# Nanobody interface with a bacterial DNA repair methyltransferase

A tryptophan in a loop near the C-terminus marks this site on the target, bacterial methylated-DNA--[protein]-cysteine S-methyltransferase. The site combines helical surfaces with neighbouring loops, and the binder is a 113-residue nanobody (VHH).

Target sequence: MKNTPKTNFQSTVYAVVSSIPKGCVATYGQVAALAGRPGAARAVGTCMSSNKDTKTVPCHRVVASNGTLAGYAYGEGLSTKKKLLQKEGVSFKLNGTTVDLAVSQWKPKGR

Starting nanobody: QVQLQESGGGLVQAGGSLRLSCAASGNISSLDFNGWYRQAPGKEREFVAAINYDGNAVYADSVKGRFTISRDNAKNTVYLQMNSLKPEDTAVYYCASGFNKYWGQGTQVTVSS

Modelled complex:
Amino acid sequence: MKNTPKTNFQSTVYAVVSSIPKGCVATYGQVAALAGRPGAARAVGTCMSSNKDTKTVPCHRVVASNGTLAGYAYGEGLSTKKKLLQKEGVSFKLNGTTVDLAVSQWKPKGR
Amino acid sequence: QVQLQESGGGLVQAGGSLRLSCAASGNISSLDFNGWYRQAPGKEREFVAAINYDGNAVYADSVKGRFTISRDNAKNTVYLQMNSLKPEDTAVYYCASGFNKYWGQGTQVTVSS
Repeated sequence: MKNTPKTNFQSTVYAVVSSIPKGCVATYGQVAALAGRPGAARAVGTCMSSNKDTKTVPCHRVVASNGTLAGYAYGEGLSTKKKLLQKEGVSFKLNGTTVDLAVSQWKPKGR
Repeated sequence: QVQLQESGGGLVQAGGSLRLSCAASGNISSLDFNGWYRQAPGKEREFVAAINYDGNAVYADSVKGRFTISRDNAKNTVYLQMNSLKPEDTAVYYCASGFNKYWGQGTQVTVSS
């Protein structure tokens, strides 16, 4: 898997992430399941860190299962990710660092 | 539920074009992630293209610039326009919807040199 061209799983993950609406987030596990590999959340994380086209693939909209932001490779890291999500209308819990998944988690149609 | 039926496959010479159609029973426009996959003999089914609810499209690197996915919500149909076809595009092409919850039966595309 390492050092191969973009894999079928990687391409599918990017297609799933490109479908997350502005104002919503998805968890790494949710993306993995939608891409056809439930349980592959860590592999989704690797795909997000490898993403070179954040306009088409909004990797900032992918968060941990507890709503924490986990990581972001661009700008000032997590502060940039938080600002992008806030600008898009994503809700945060009172601690200001955790996304309120009950409000902002993507509920894709047909699933 | 949703049933999907592909059409438009066939035999074409390298450099040629085909347009695949995926007709849906039910409201395909209400489903996220409408896409095309393909499977050549002895190989895994691989991602080709997808169009999301908002109309944004994503393509596999091997087809980018040659294939175009589109959707006609009034006809409940998803299309794959395939230009500059190569022998390595030979495969059974499947449409899928609802993040691969619904699948068609496939249509054969054969590209001769």

All structures and binding outcomes here come from computation, not measurement. Numbering is sequential along each chain rather than by an antibody scheme. Each candidate is made from and compared with the working design, the best so far.

## CDR3 and CDR1 at the C-terminal loop

With p.Lys101Glu, predicted affinity decreases sharply. Lys101 in CDR3 only grazes target Gly110 and Arg111, and the variant has no reliable binding pose. Such light contacts do not explain why reversing the charge costs so much.

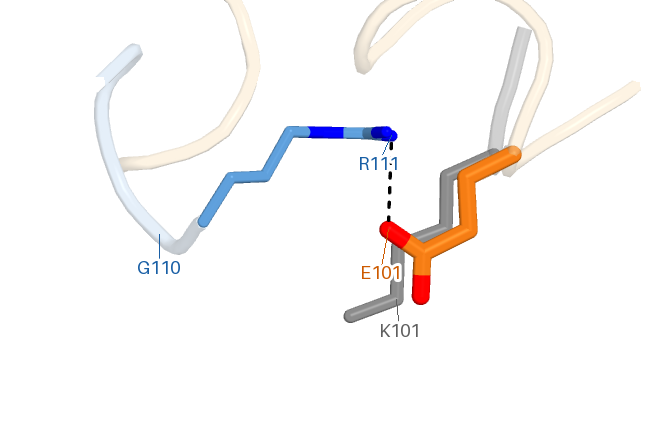
The edit p.Lys101Glu, with the old side chain gray, the new one orange, and target Gly110 and Arg111 blue. Only one of the repeated predictions is pictured each time, with dashes for its possible hydrogen bonds; a bond that most other predictions lack is treated as absent in the text.

The edit p.Phe99Tyr decreases predicted affinity. Phe99 in CDR3 nestles against target Val16, Leu34, Trp106 and Pro108, while its backbone hydrogen-bonds to Arg111. The tyrosine variant cannot be placed with confidence; its hydroxyl probably suits this nonpolar pocket poorly.

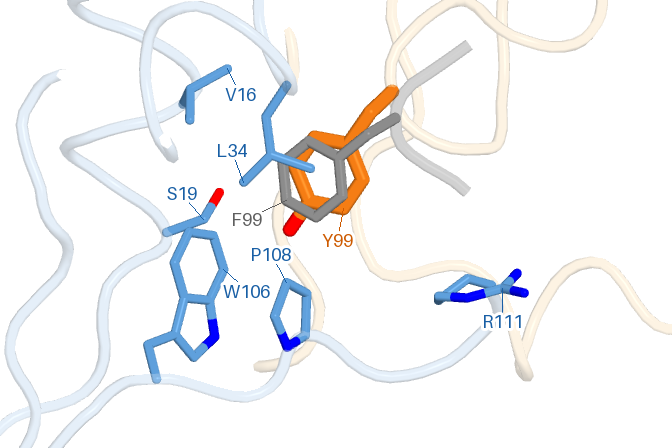
p.Phe99Tyr among target Val16, Leu34, Trp106 and Pro108.

Predicted affinity holds steady with p.Asp32Gln. Asp32 in CDR1 rests on target Pro108 and Lys109 and hydrogen-bonds to the Lys109 backbone. Glutamine merely brushes these residues and Ser19, while binder Val58 gains contact with target Tyr14, which may compensate.

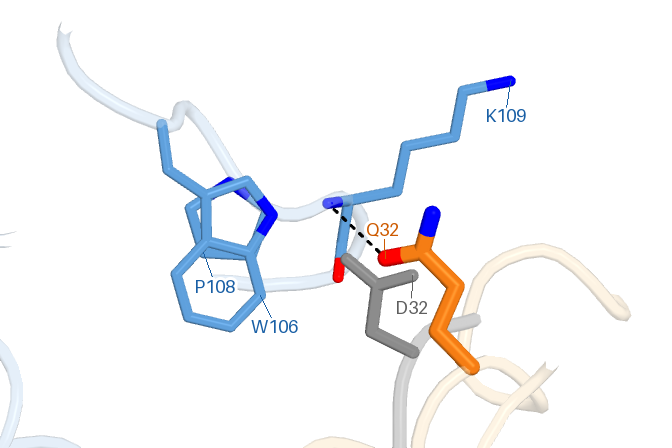
p.Asp32Gln beside target Trp106, Pro108 and Lys109.

For p.Phe99Thr, the decrease in predicted affinity is large. No dependable pose emerges. Small, polar threonine presumably cannot span the pocket from target Val16 to Trp106 as the ring does.

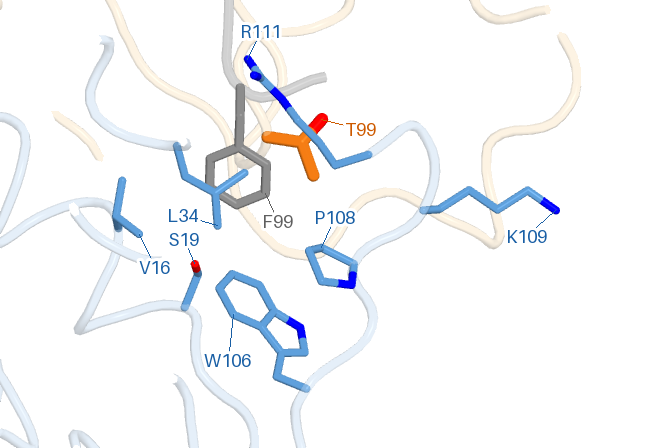
p.Phe99Thr with target Val16, Leu34, Trp106 and Pro108.

The candidate p.Ala50Ile/p.Phe99Asp decreases predicted affinity. Ala50 in CDR2 scarcely reaches target Ala15, and the variant's pose is uncertain. Burying aspartate's charge in place of the ring is likely costly, but the two effects cannot be separated.

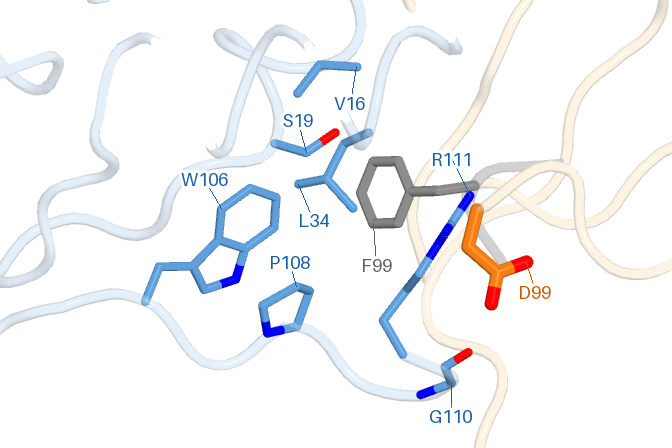
p.Phe99Asp laid onto the earlier design's pose, near target Val16, Leu34 and Trp106.

Predicted affinity decreases with p.Asp32Val, and the complex is no longer modelled reliably. Valine cannot supply aspartate's hydrogen bond to the target Lys109 backbone. Since glutamine is tolerated without that bond, valine's branching close to the main chain may be the greater problem.

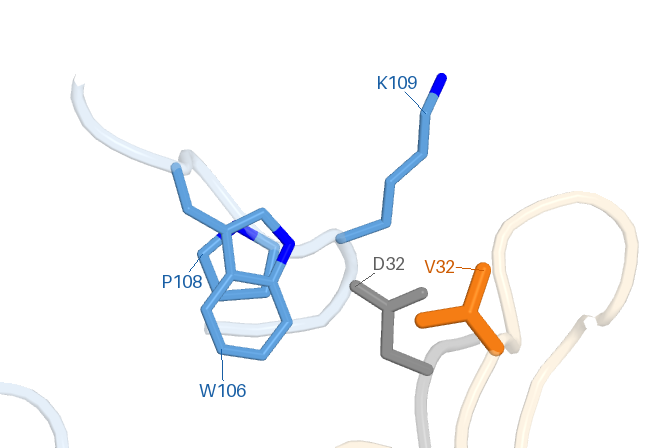
p.Asp32Val near target Trp106, Pro108 and Lys109.

## CDR2, the helical face and the adjoining pocket

The edit p.Tyr53Phe leaves predicted affinity essentially unchanged. Neither ring at this CDR2 position keeps a steady contact with the target, so the hydroxyl appears dispensable.

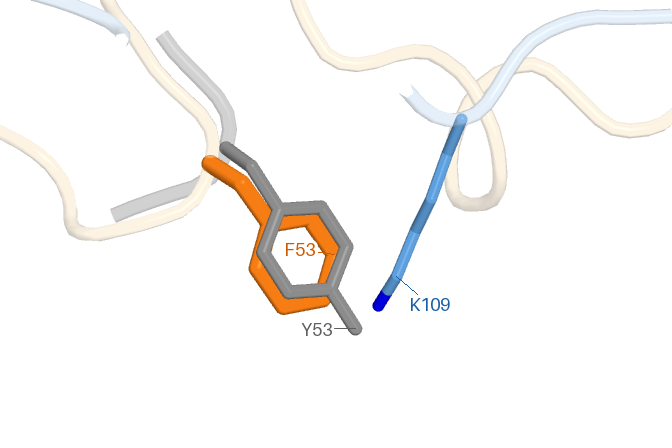
p.Tyr53Phe shown with target Lys109.

With p.Phe99Ser, predicted affinity decreases steeply. The variant finds no convincing pose, probably because serine offers almost no nonpolar surface to target Val16, Leu34, Trp106 and Pro108.

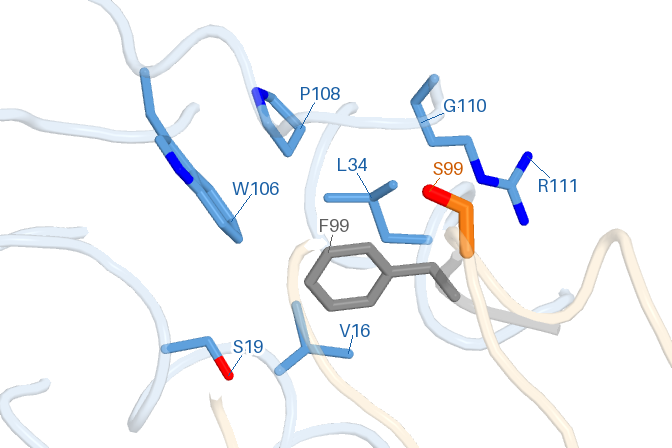
p.Phe99Ser overlaid on the earlier design's pose, among target Val16, Leu34 and Trp106.

With p.Val58Ile, predicted affinity increases. Val58 in CDR2 lies against target Ala15; isoleucine keeps that contact and also reaches Ser18, about one helical turn along. The extra carbon plausibly covers the helix more fully. This is the first edit carried into the working design.

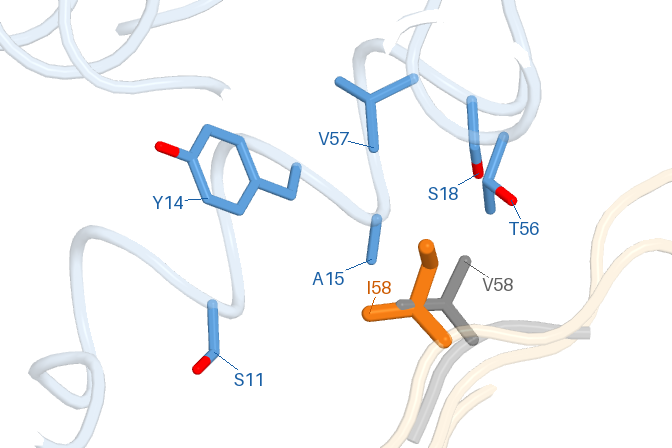
p.Val58Ile facing target Tyr14, Ala15, Ser18 and Thr56.

## CDR1 and the pocket beside target Trp106

The pair p.Ser30Asp/p.Phe33Met makes little difference to predicted affinity and is not kept. Binder residue 30 skims target Lys109 and Gly110 either way, forming no salt bridge. Methionine takes over the ring's contact with target Ala15, suggesting that another nonpolar side chain can serve here.

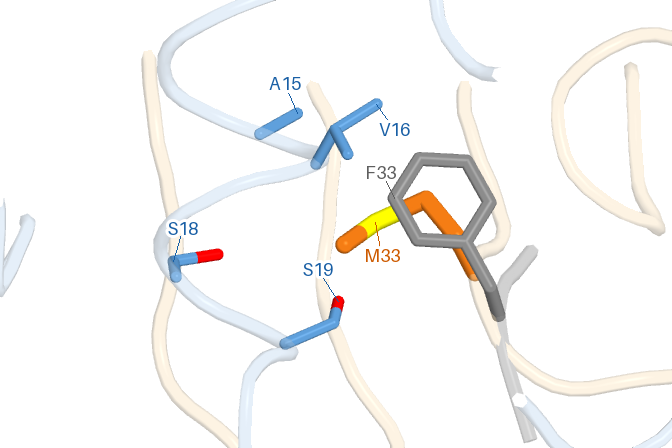
p.Phe33Met beside target Ala15, Val16, Ser18 and Ser19.

Predicted affinity stays level with p.Ser30Glu. Where serine lightly touches target Lys109 and Gly110, the longer glutamate settles against Gly110. The closer contact brings no evident benefit, so serine stays.

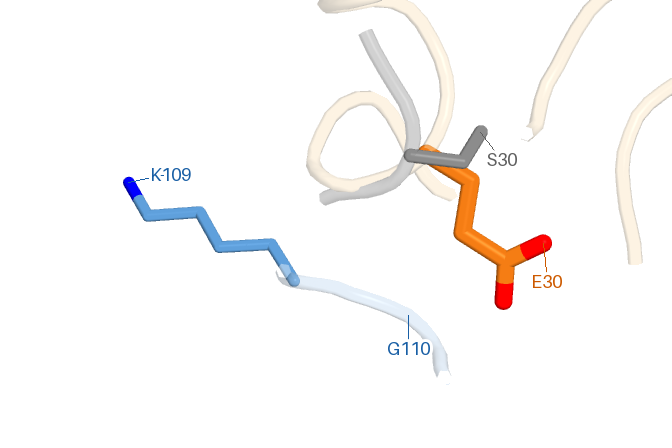
p.Ser30Glu near target Lys109 and Gly110.

Combining p.Asp32Thr/p.Phe99Tyr decreases predicted affinity greatly, leaving no trustworthy pose. In the working design, Asp32 leans on target Lys109, and Phe99 contacts target Ser19 and Arg111 as well as the nonpolar pocket. Tyrosine alone is unfavorable, and threonine, branched like valine, may add to the loss.

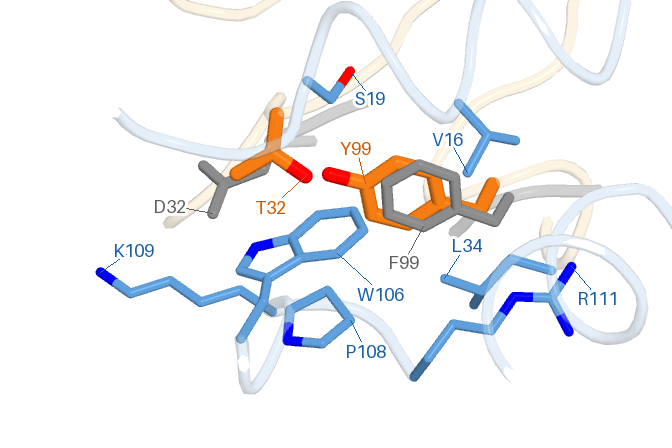
p.Asp32Thr/p.Phe99Tyr with target Leu34, Trp106, Pro108 and Lys109.

For p.Asp32Trp/p.Phe99Met, predicted affinity decreases markedly. The pose is unresolved. Tryptophan may crowd the target loop at Lys109, and flexible methionine may fill the pocket less well than a flat ring, though neither edit is tested alone.

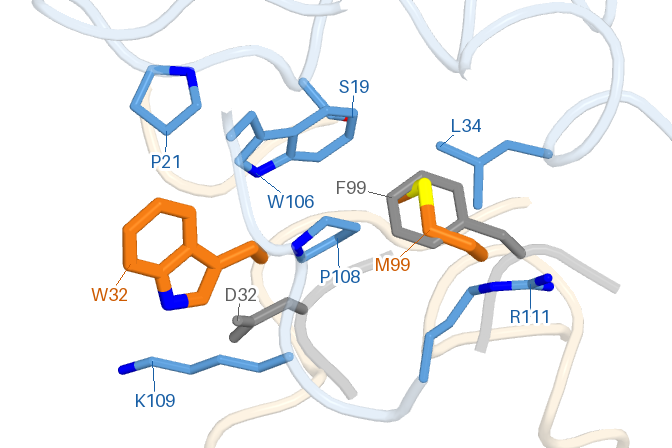
p.Asp32Trp/p.Phe99Met with target Leu34, Trp106, Pro108 and Lys109.

The edit p.Phe99Lys brings a large decrease in predicted affinity. No reliable complex results. Lysine would put a charge where the ring meets target Val16, Leu34 and Trp106, likely at a high cost in lost hydration.

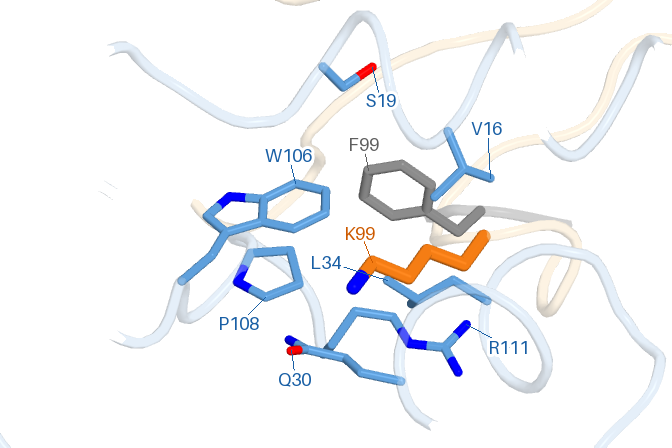
p.Phe99Lys laid onto the earlier design's pose, near target Val16, Gln30, Leu34 and Trp106.

With p.Phe33Asp/p.Phe99Ser, predicted affinity decreases strongly. The binder loses one ring from target Ala15 and another from the pocket, and its placement becomes uncertain. Serine is very damaging alone, so the aspartate's share is unknown.

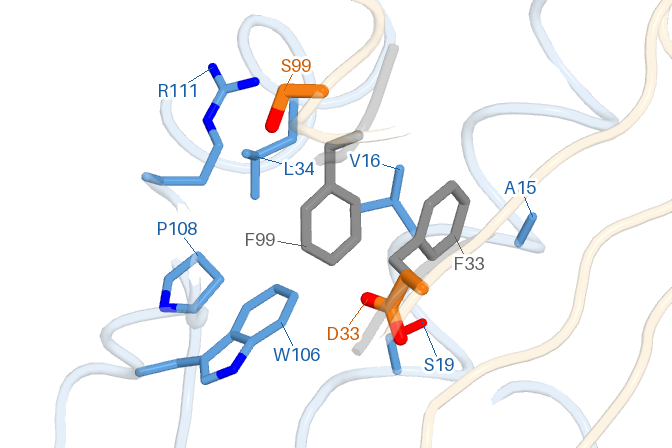
p.Phe33Asp/p.Phe99Ser overlaid on the earlier design's pose, with target Ala15, Val16 and Trp106.

The candidate p.Ser29Arg/p.Phe99Ser decreases predicted affinity. Arginine loses Ser29's faint contact with target Lys109, and Ser99 only grazes target Leu34, Trp106 and Pro108. The binder shifts: its Asn52 leaves target Ser18 and Ser19, and its Ile58 leaves Ala15. Binder Asp61 meets target Pro5, while binder Lys64 nears the like-charged target Lys6. An underfilled pocket plausibly unsettles the wider interface.

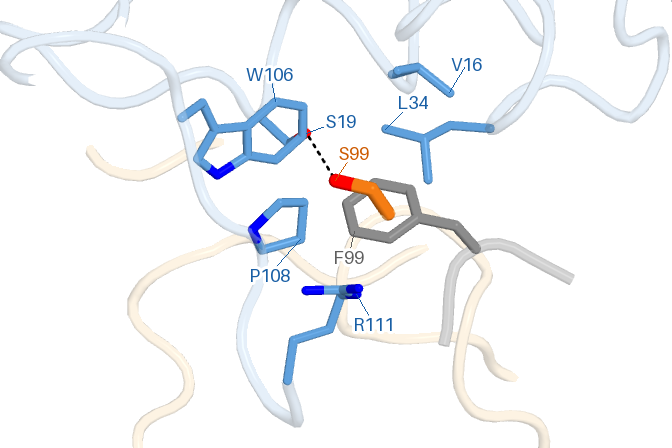
p.Phe99Ser among target Leu34, Trp106 and Pro108.

## The pocket rim and framework contacts

With p.Asn100Leu, predicted affinity increases greatly. Asn100 in CDR3 hardly reaches target Thr12, whereas leucine fits against Thr12 and Ala35, probably extending the nonpolar contact beside binder Phe99.

The pose shifts too. Binder Asp32 gains a backbone-to-backbone hydrogen bond with target Lys109, and framework Tyr37 and Glu44 meet target Thr7 and Lys6, respectively. Hydrogen bonds from the binder's Arg45 and Phe47 backbones to target Asn8 are lost, as is that from binder Asn52 to target Ser18. Leu100 joins Ile58 in the working design.

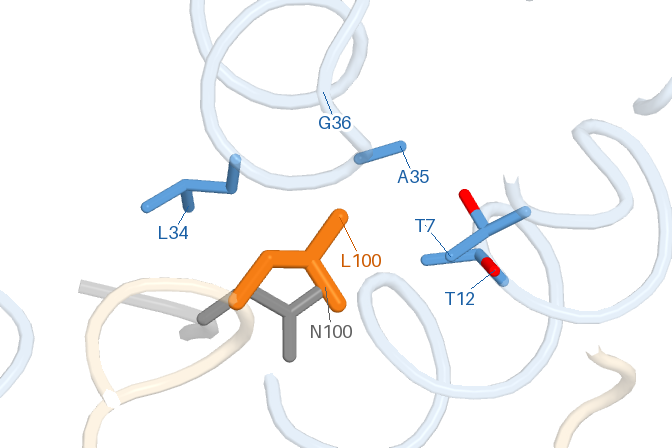
p.Asn100Leu beside target Thr12, Leu34 and Ala35.

The pair p.Asp32Gly/p.Tyr53Ser increases predicted affinity. Both old side chains lie against target Lys109, with Asp32 also hydrogen-bonding to it. Afterwards, Gly32 just brushes target Ser19 and Ser53 has no lasting contact.

The binder moves again: its Phe33 backbone hydrogen-bonds to target Ser19, and its Arg45 and Phe47 regain their bonds to target Asn8, while its Tyr37 and Glu44 give up packing at target Lys6 and Thr7. Smaller residues may let the nanobody seat better, but neither edit can be credited alone. Both are kept.

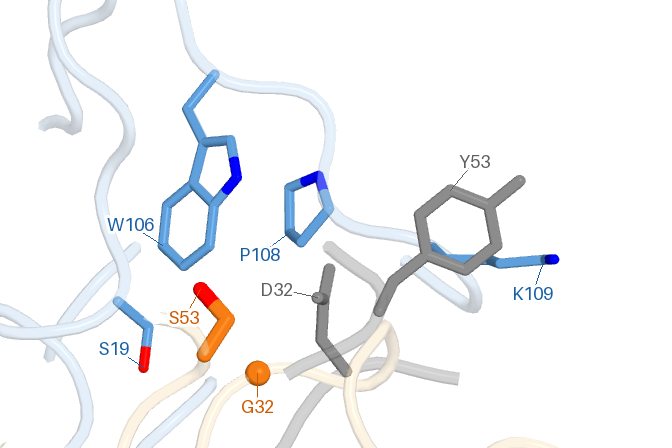
p.Asp32Gly/p.Tyr53Ser with target Ser19, Trp106, Pro108 and Lys109.

## The whole interface

The best design carries p.Asp32Gly/p.Tyr53Ser/p.Val58Ile/p.Asn100Leu. Its predicted affinity is far above that of the starting nanobody, and its interface is modelled with confidence.

Final sequence: QVQLQESGGGLVQAGGSLRLSCAASGNISSLGFNGWYRQAPGKEREFVAAINSDGNAIYADSVKGRFTISRDNAKNTVYLQMNSLKPEDTAVYYCASGFLKYWGQGTQVTVSS

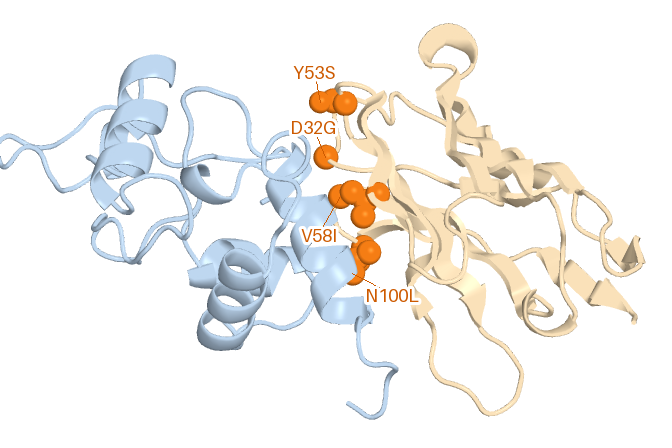
The final complex, with the target pale blue, the binder pale orange and the side chains that differ from the start as orange spheres.

The predictions favor a nonpolar core: binder Phe99 in the pocket of target Val16, Leu34, Trp106 and Pro108, and binder Leu100 against target Thr12. Along the helix around target Ala15, they favor isoleucine at binder position 58, with a nonpolar residue such as phenylalanine at 33. Polar contacts surround this core in the model: binder Tyr37 to target Thr12, Asn52 to the Ser18 backbone, the Arg45 and Phe47 backbones to Asn8, and a salt bridge from Asp61 to Lys6.

Small residues at binder positions 32 and 53 are favored as a pair alongside Leu100, while acidic residues at 30 offer no clear gain. The predictions argue against valine at 32, glutamate at 101 and, above all, replacing Phe99: every candidate that does so loses predicted affinity, even with tyrosine.